The binder covered a mostly helical face of a type II toxin-antitoxin system HicB family antitoxin from an Anaerolineae bacterium, where acidic side chains lie beside nonpolar ones. All structures and binding changes described here were computational predictions rather than experimental observations.

Target sequence: MSNAQEFVEGRRISLYKDENGYWIAEVPSLSGCATDGKTREETLERVKEAIELWIEAAHDHNEPIPKTF

Starting binder, a 121-residue nanobody: QVQLVESGGGLVQAGGSLRLSCTASGYDFSISRMAWYRQAPGKERELVAAIGRLGATRYADSVKGRFTISRDNTKNTVSLQMDSLKPEDTAVYYCNARRRDSEEGTSEDFWGQGTQVTVSS

The predicted pose of the binder on its target:
Amino acid sequence: MSNAQEFVEGRRISLYKDENGYWIAEVPSLSGCATDGKTREETLERVKEAIELWIEAAHDHNEPIPKTF
Amino acid sequence: QVQLVESGGGLVQAGGSLRLSCTASGYDFSISRMAWYRQAPGKERELVAAIGRLGATRYADSVKGRFTISRDNTKNTVSLQMDSLKPEDTAVYYCNARRRDSEEGTSEDFWGQGTQVTVSS
């Protein structure tokens, strides 16, 4: 079975192409954490950055960091 | 050594627009993300928007769809386009740069002096 989930920073990533050909990466464990890119590799790099920014914002506001799933 | 200078604040009517700009001098290649924070009188400073080196962004829920952060890495400039402004957006807006030199989260923050945004009814 080659359907292993993509993980970035220990978090599962939902990765797919949209109708315009852009790659979309979403982080189900972090509400509203998503990014896009022209290539799969670019998008995976950007989602790591998106996760880091999400966590920084939560810490700045003393909000809990959801566990990975 | 990193110095941040904000500009673009001012008085605007509700529903109007402003564009804030922040230029970093003394730039260090280790700066990984830039952000805008704001603070209204009697309230805690809050994150408005952040942008990473690769272009990933994060917005506060209260400004999503109205504010847009952008970054020009060649000039070390970050901008905040603020549309559909509301009186609740009235605050001093601060530019922030963060250097990540440790694994404990933020290791060093640099702050501008702030620029006043006032939204009248």

Residues were numbered sequentially along each chain, not by an antibody scheme. Initially, the backbone of binder CDR2 residues 53–56 hydrogen-bonded to target E49, and binder R58 lay against target L53 and W54. Binder R33, R98 and R100 formed salt bridges with target E56. Every change was made in the binder, and each variant was built on and compared with the best design so far.

R33K, applied to the starting design, yielded a looser predicted binder. Binder R33 in CDR1 had rested on target L53 while pairing with E56, but the lysine variant could not be placed reliably. Since lysine kept the charge, arginine's reach and forked hydrogen-bonding group may have mattered.

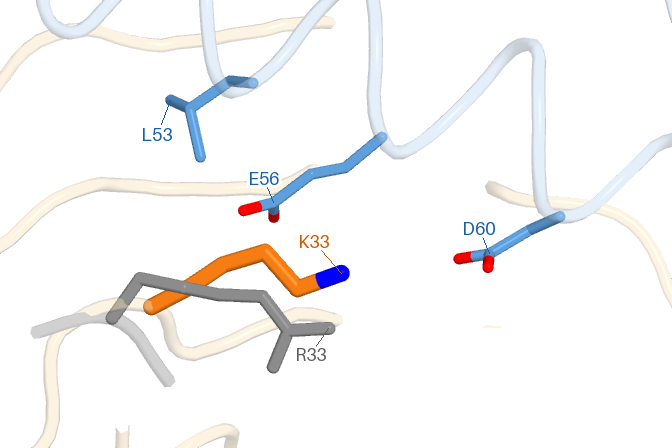
R33K near target L53, E56 and D60, with the old side chain gray, the new one orange and target residues blue. Here and below, any dashes link polar atoms that lie close in one sampled model; the description keeps to bonds found in a majority of the models.

For the G52Y+A56M variant, predicted affinity fell sharply, and no dependable binding geometry emerged. In CDR2, binder G52 had only grazed target E49 and L53, while binder A56 had nestled against target E49 and A50. Either larger side chain might have crowded the loop off the helix.

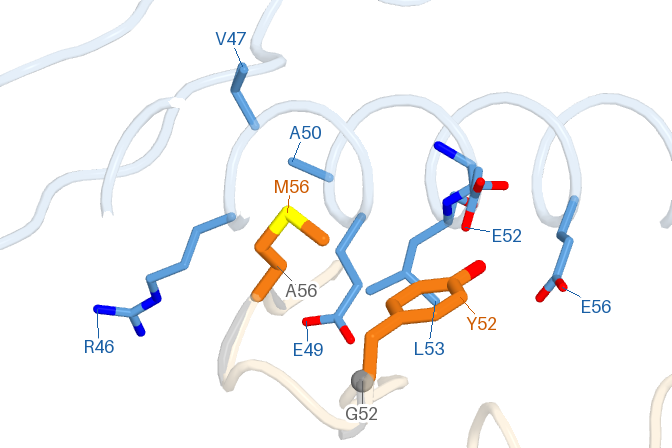
G52Y+A56M laid onto the earlier design's pose, near target E49, A50 and L53.

With R58W, the modelled hold on the target tightened. The tryptophan kept the arginine's contacts with target L53 and W54 and also reached A57 and H61. Its broad ring probably suited this largely nonpolar patch, outweighing the loss of salt bridges from binder R98 to target D60 and binder R100 to target E56. This variant became the best design so far.

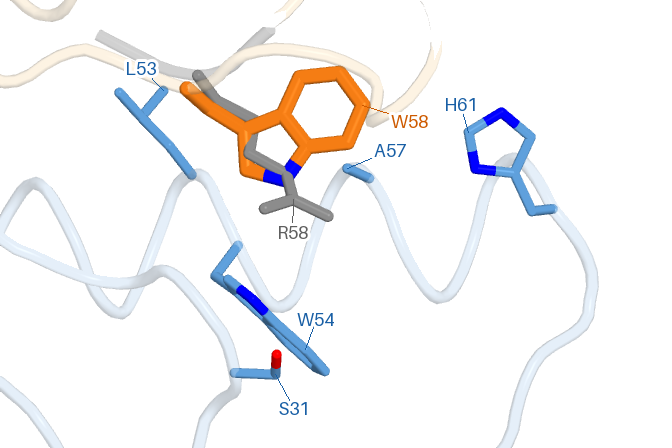
R58W with target L53, W54, A57 and H61.

Once A50G+L54I was introduced, predicted binding weakened. Binder position 50 in CDR2 only brushed target L53 with either residue. Binder I54 kept the leucine's packing on target E45 and E49 and its backbone bonds to R46 and E49, and added packing on R46, so the contacts did not explain the decline.

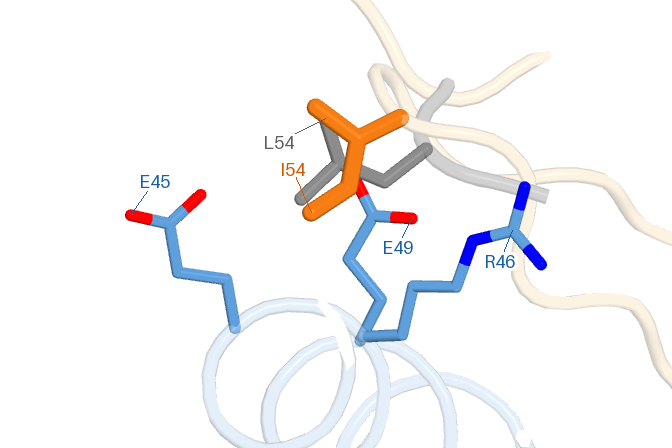
L54I with target E45, R46 and E49.

Carrying R33Y+G52S, the binder was expected to attach much less firmly, and its position on the target was uncertain. Tyrosine could not reproduce the salt bridge from binder R33 to target E56, and serine added an atom or two of bulk close to target E49 and L53. Either could have been responsible.

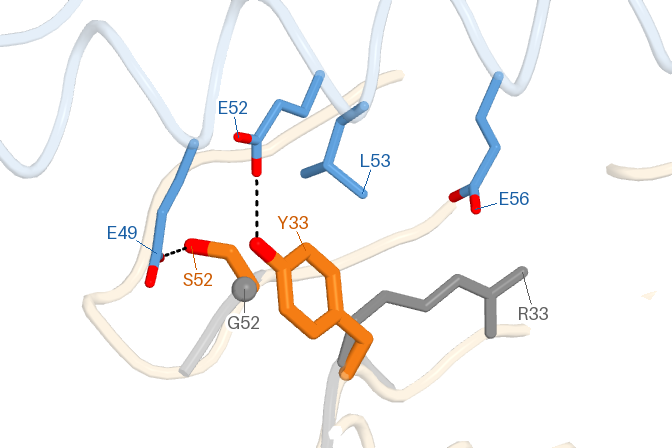
R33Y+G52S near target E49, L53 and E56.

L54Q+W58I yielded a far looser binder in the model. Binder Q54 retained the backbone bonds but no longer lay against target E45, and binder I58 reached only L53 of the tryptophan's four partners. The shrunken nonpolar contact plausibly outweighed new bonds from binder L47 to target H61 and binder R98 to target D60.

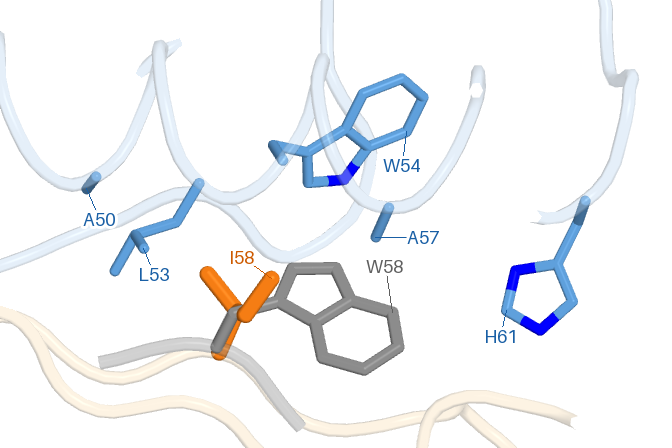
W58I with target L53, W54, A57 and H61.

For L54F+A56G, computed affinity fell. Binder F54 made the same contacts as leucine, whereas binder G56 kept its backbone bond to target E49 but lost the packing on target E49 and A50. The missing methyl group was a possible cause, although binder A50 now settled against target L53.

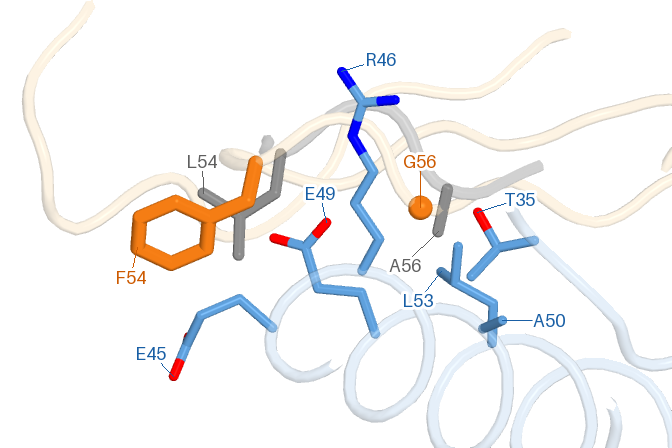
L54F+A56G with target E45, R46, E49 and A50.

With R33H+W58L, the predicted hold loosened greatly. Binder H33 stayed on target L53 but offered E56 a hydrogen bond in place of a salt bridge, and binder L58 fell short of target A57 and H61. Both losses may have contributed, and gains elsewhere, including a bridge from binder R98 to target D60, did not compensate.

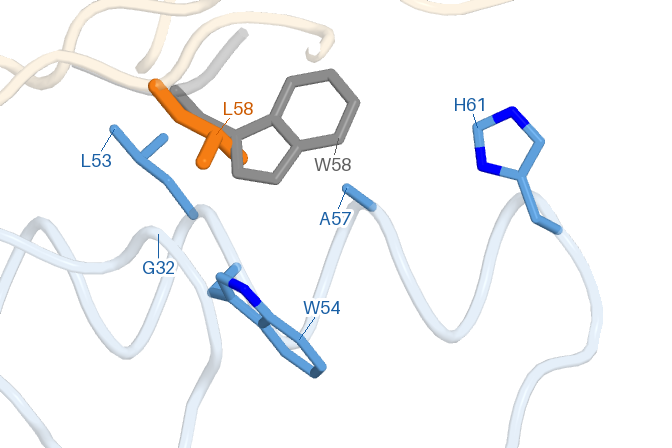
W58L with target L53, W54, A57 and H61.

After R33S+R53V was introduced, the binder was predicted to be weaker. The short binder S33 lost the pairing with target E56 and scarcely reached L53, while binder V53 preserved the backbone bond to target E49. The contacts thus pointed to position 33, although removing either positive charge near this acidic face could have been costly.

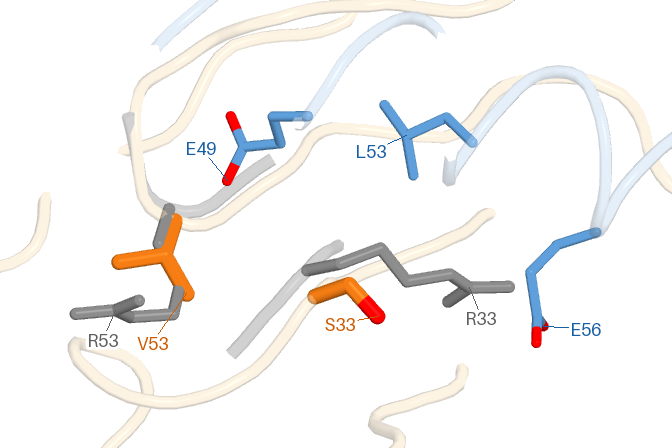
R33S+R53V with target E49, L53 and E56.

Carrying A56M+W58R, the binder was predicted to attach far less firmly and had no credible placement. Reverting binder position 58 gave up the tryptophan and left the starting sequence with A56M alone. Because the starting design had a defined pose, methionine was implicated, probably being too large for the space against target E49 and A50.

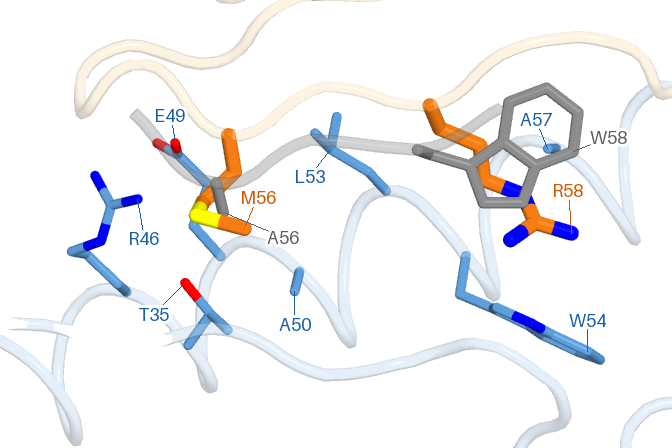
A56M+W58R near target E49, A50, W54 and A57.

L54Y+T57V gave a looser predicted binder. Binder Y54 kept the backbone bonds and the packing on target E49 but lost E45, perhaps because the longer, more polar side chain fitted less well. Binder position 57 remained at the margin of target L53.

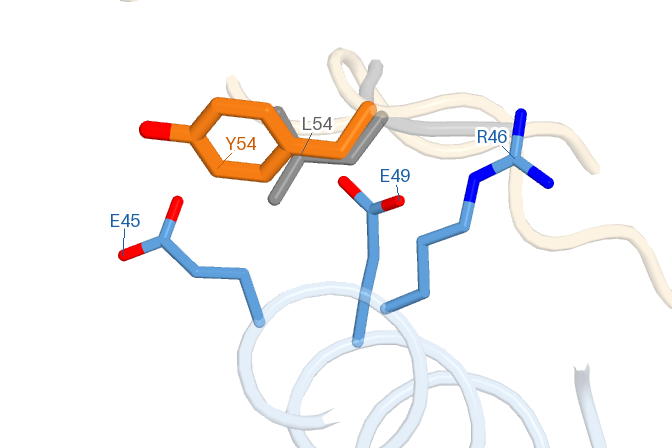
L54Y with target E45, R46 and E49.

For G55L, modelled affinity stayed about level. Binder position 55 bonded to target E49 through its backbone both before and after, and the leucine side chain added no contact. The change was not retained at this step.

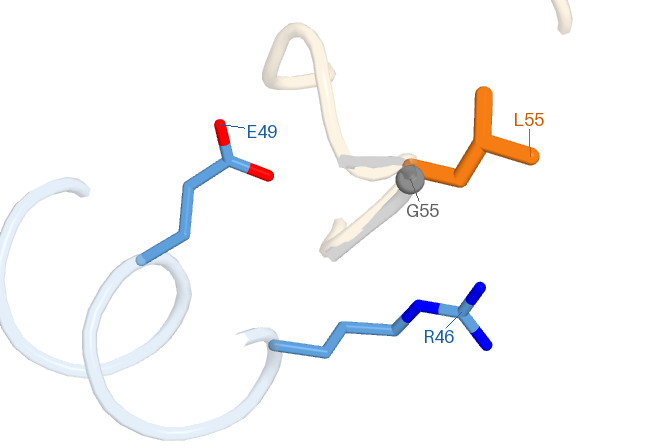
G55L with target R46 and E49.

With L54Y+G55Q, the computed hold loosened. Binder Y54 again lacked the contact with target E45, while binder Q55 kept its backbone bond and gained packing on target R46. Tyrosine, shared with L54Y+T57V, was the likelier cause, though it was never tested alone.

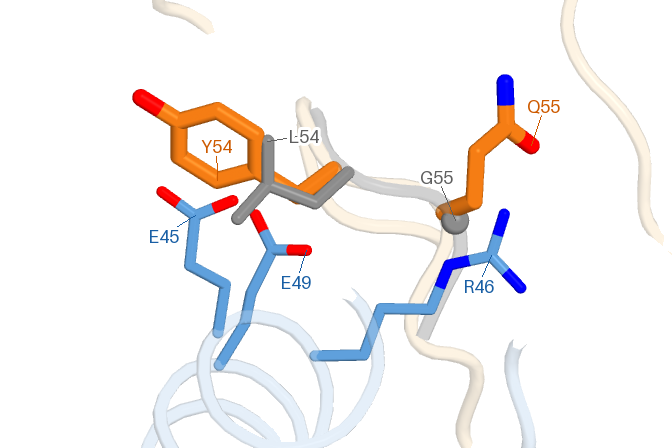
L54Y+G55Q with target E45, R46 and E49.

Once L54F+A56I was introduced, predicted binding became much weaker, and the complex could not be modelled with confidence. Binder F54 had kept its contacts when paired with G56, so suspicion fell on the branched isoleucine, which presumably overfilled the site against target E49 and A50.

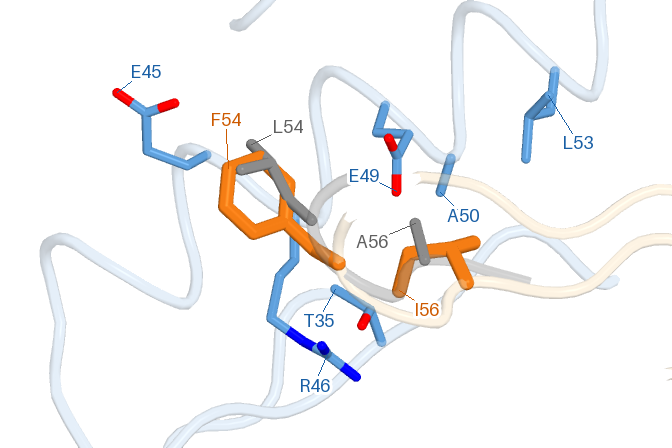
L54F+A56I near target E45, E49 and A50.

Carrying R98S, the binder was expected to attach about as firmly as the best design so far, which remained in place. Serine at this CDR3 position gave up the salt bridge and packing with target E56, and binder W58 lost touch with target H61. The bridge appeared dispensable, perhaps because binder R33 could still pair with the same glutamate.

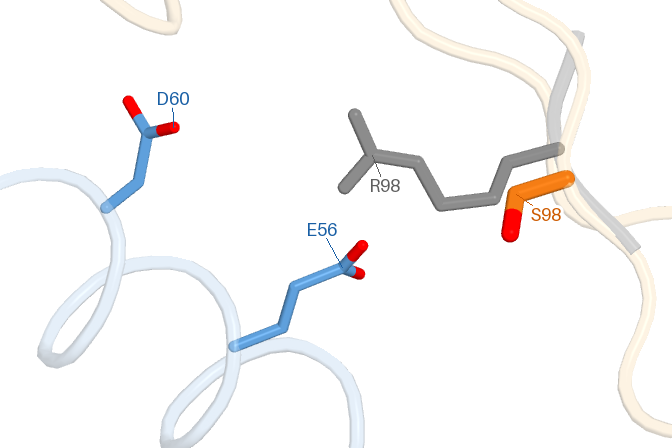
R98S with target E56 and D60.

A50L+G55L yielded a tighter predicted binder. Where binder A50 had hardly reached target L53, leucine packed against both L53 and E56, and binder framework residue L47 gained contact with target D60. Binder L55 still made only its backbone bond to target E49. Since G55L alone had been neutral, the gain probably came from L50 filling a gap over the helix. Both changes were carried forward.

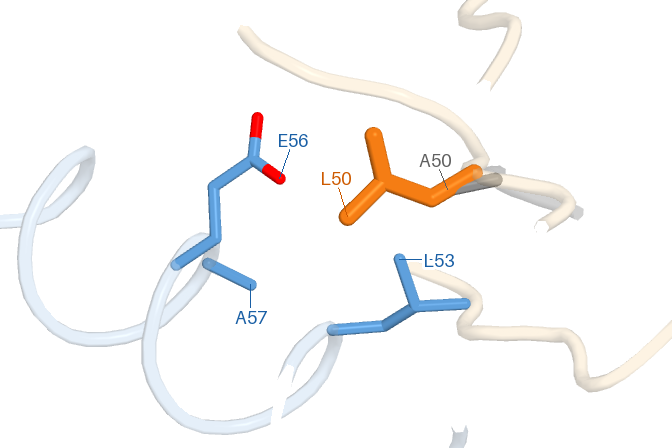
A50L with target L53, E56 and A57.

For I51P+R98T, predicted affinity fell steeply, and no trustworthy pose was obtained. Binder I51 had only skimmed target L53, and threonine removed the bridge from binder R98 to target E56. As R98S had been tolerated, proline was the likelier cause, since it lacks a backbone NH and could have distorted the strand leading into the CDR2 loop.

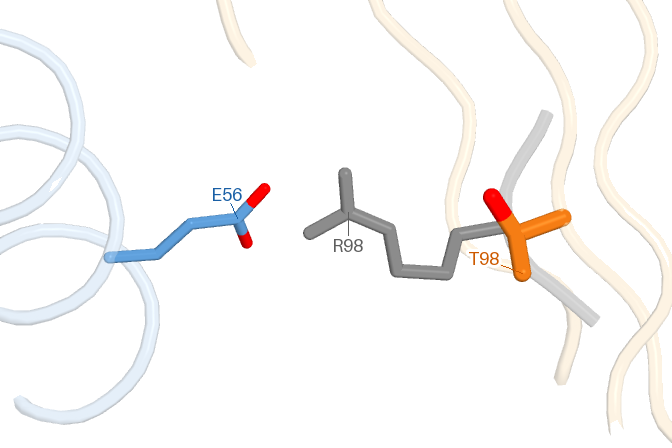
R98T laid onto the earlier design's pose, near target E56.

The best design overall combined A50L, G55L and R58W. It was predicted to bind far better than the starting design, with an interface modelled at moderate confidence.

Final sequence: QVQLVESGGGLVQAGGSLRLSCTASGYDFSISRMAWYRQAPGKERELVALIGRLLATWYADSVKGRFTISRDNTKNTVSLQMDSLKPEDTAVYYCNARRRDSEEGTSEDFWGQGTQVTVSS

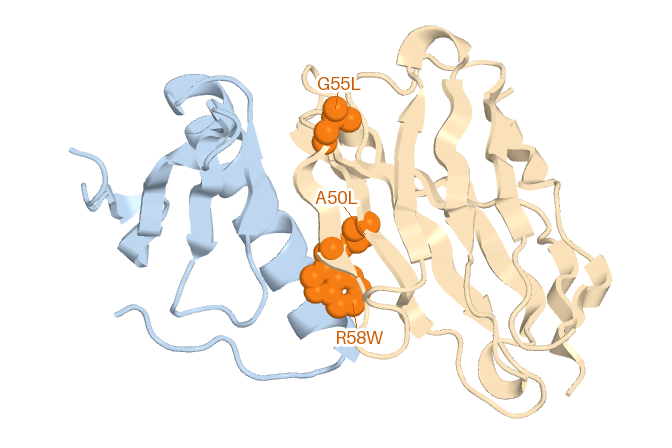
The final complex, with the target pale blue, the binder pale orange and the side chains that differ from the start as orange spheres.

For this target, the predictions favored nonpolar coverage of the helix: a broad aromatic side chain at binder position 58 over target W54, A57 and H61, and leucine at binder position 50 against target L53 and E56. They also favored arginine at binder position 33, paired with target E56, and a CDR2 backbone close enough to hydrogen-bond to target R46 and E49. Within that loop, alanine at 56 and leucine at 54 fared best, although alternatives at 54 were tried only alongside other changes. Binder position 55 tolerated leucine, and 98 tolerated serine.

The predictions argued against bulky residues at binder position 56, smaller aliphatic ones at 58 and replacement of R33, even by lysine. More tentatively, since they appeared only in paired changes, they disfavored added bulk at binder position 52 and proline at 51.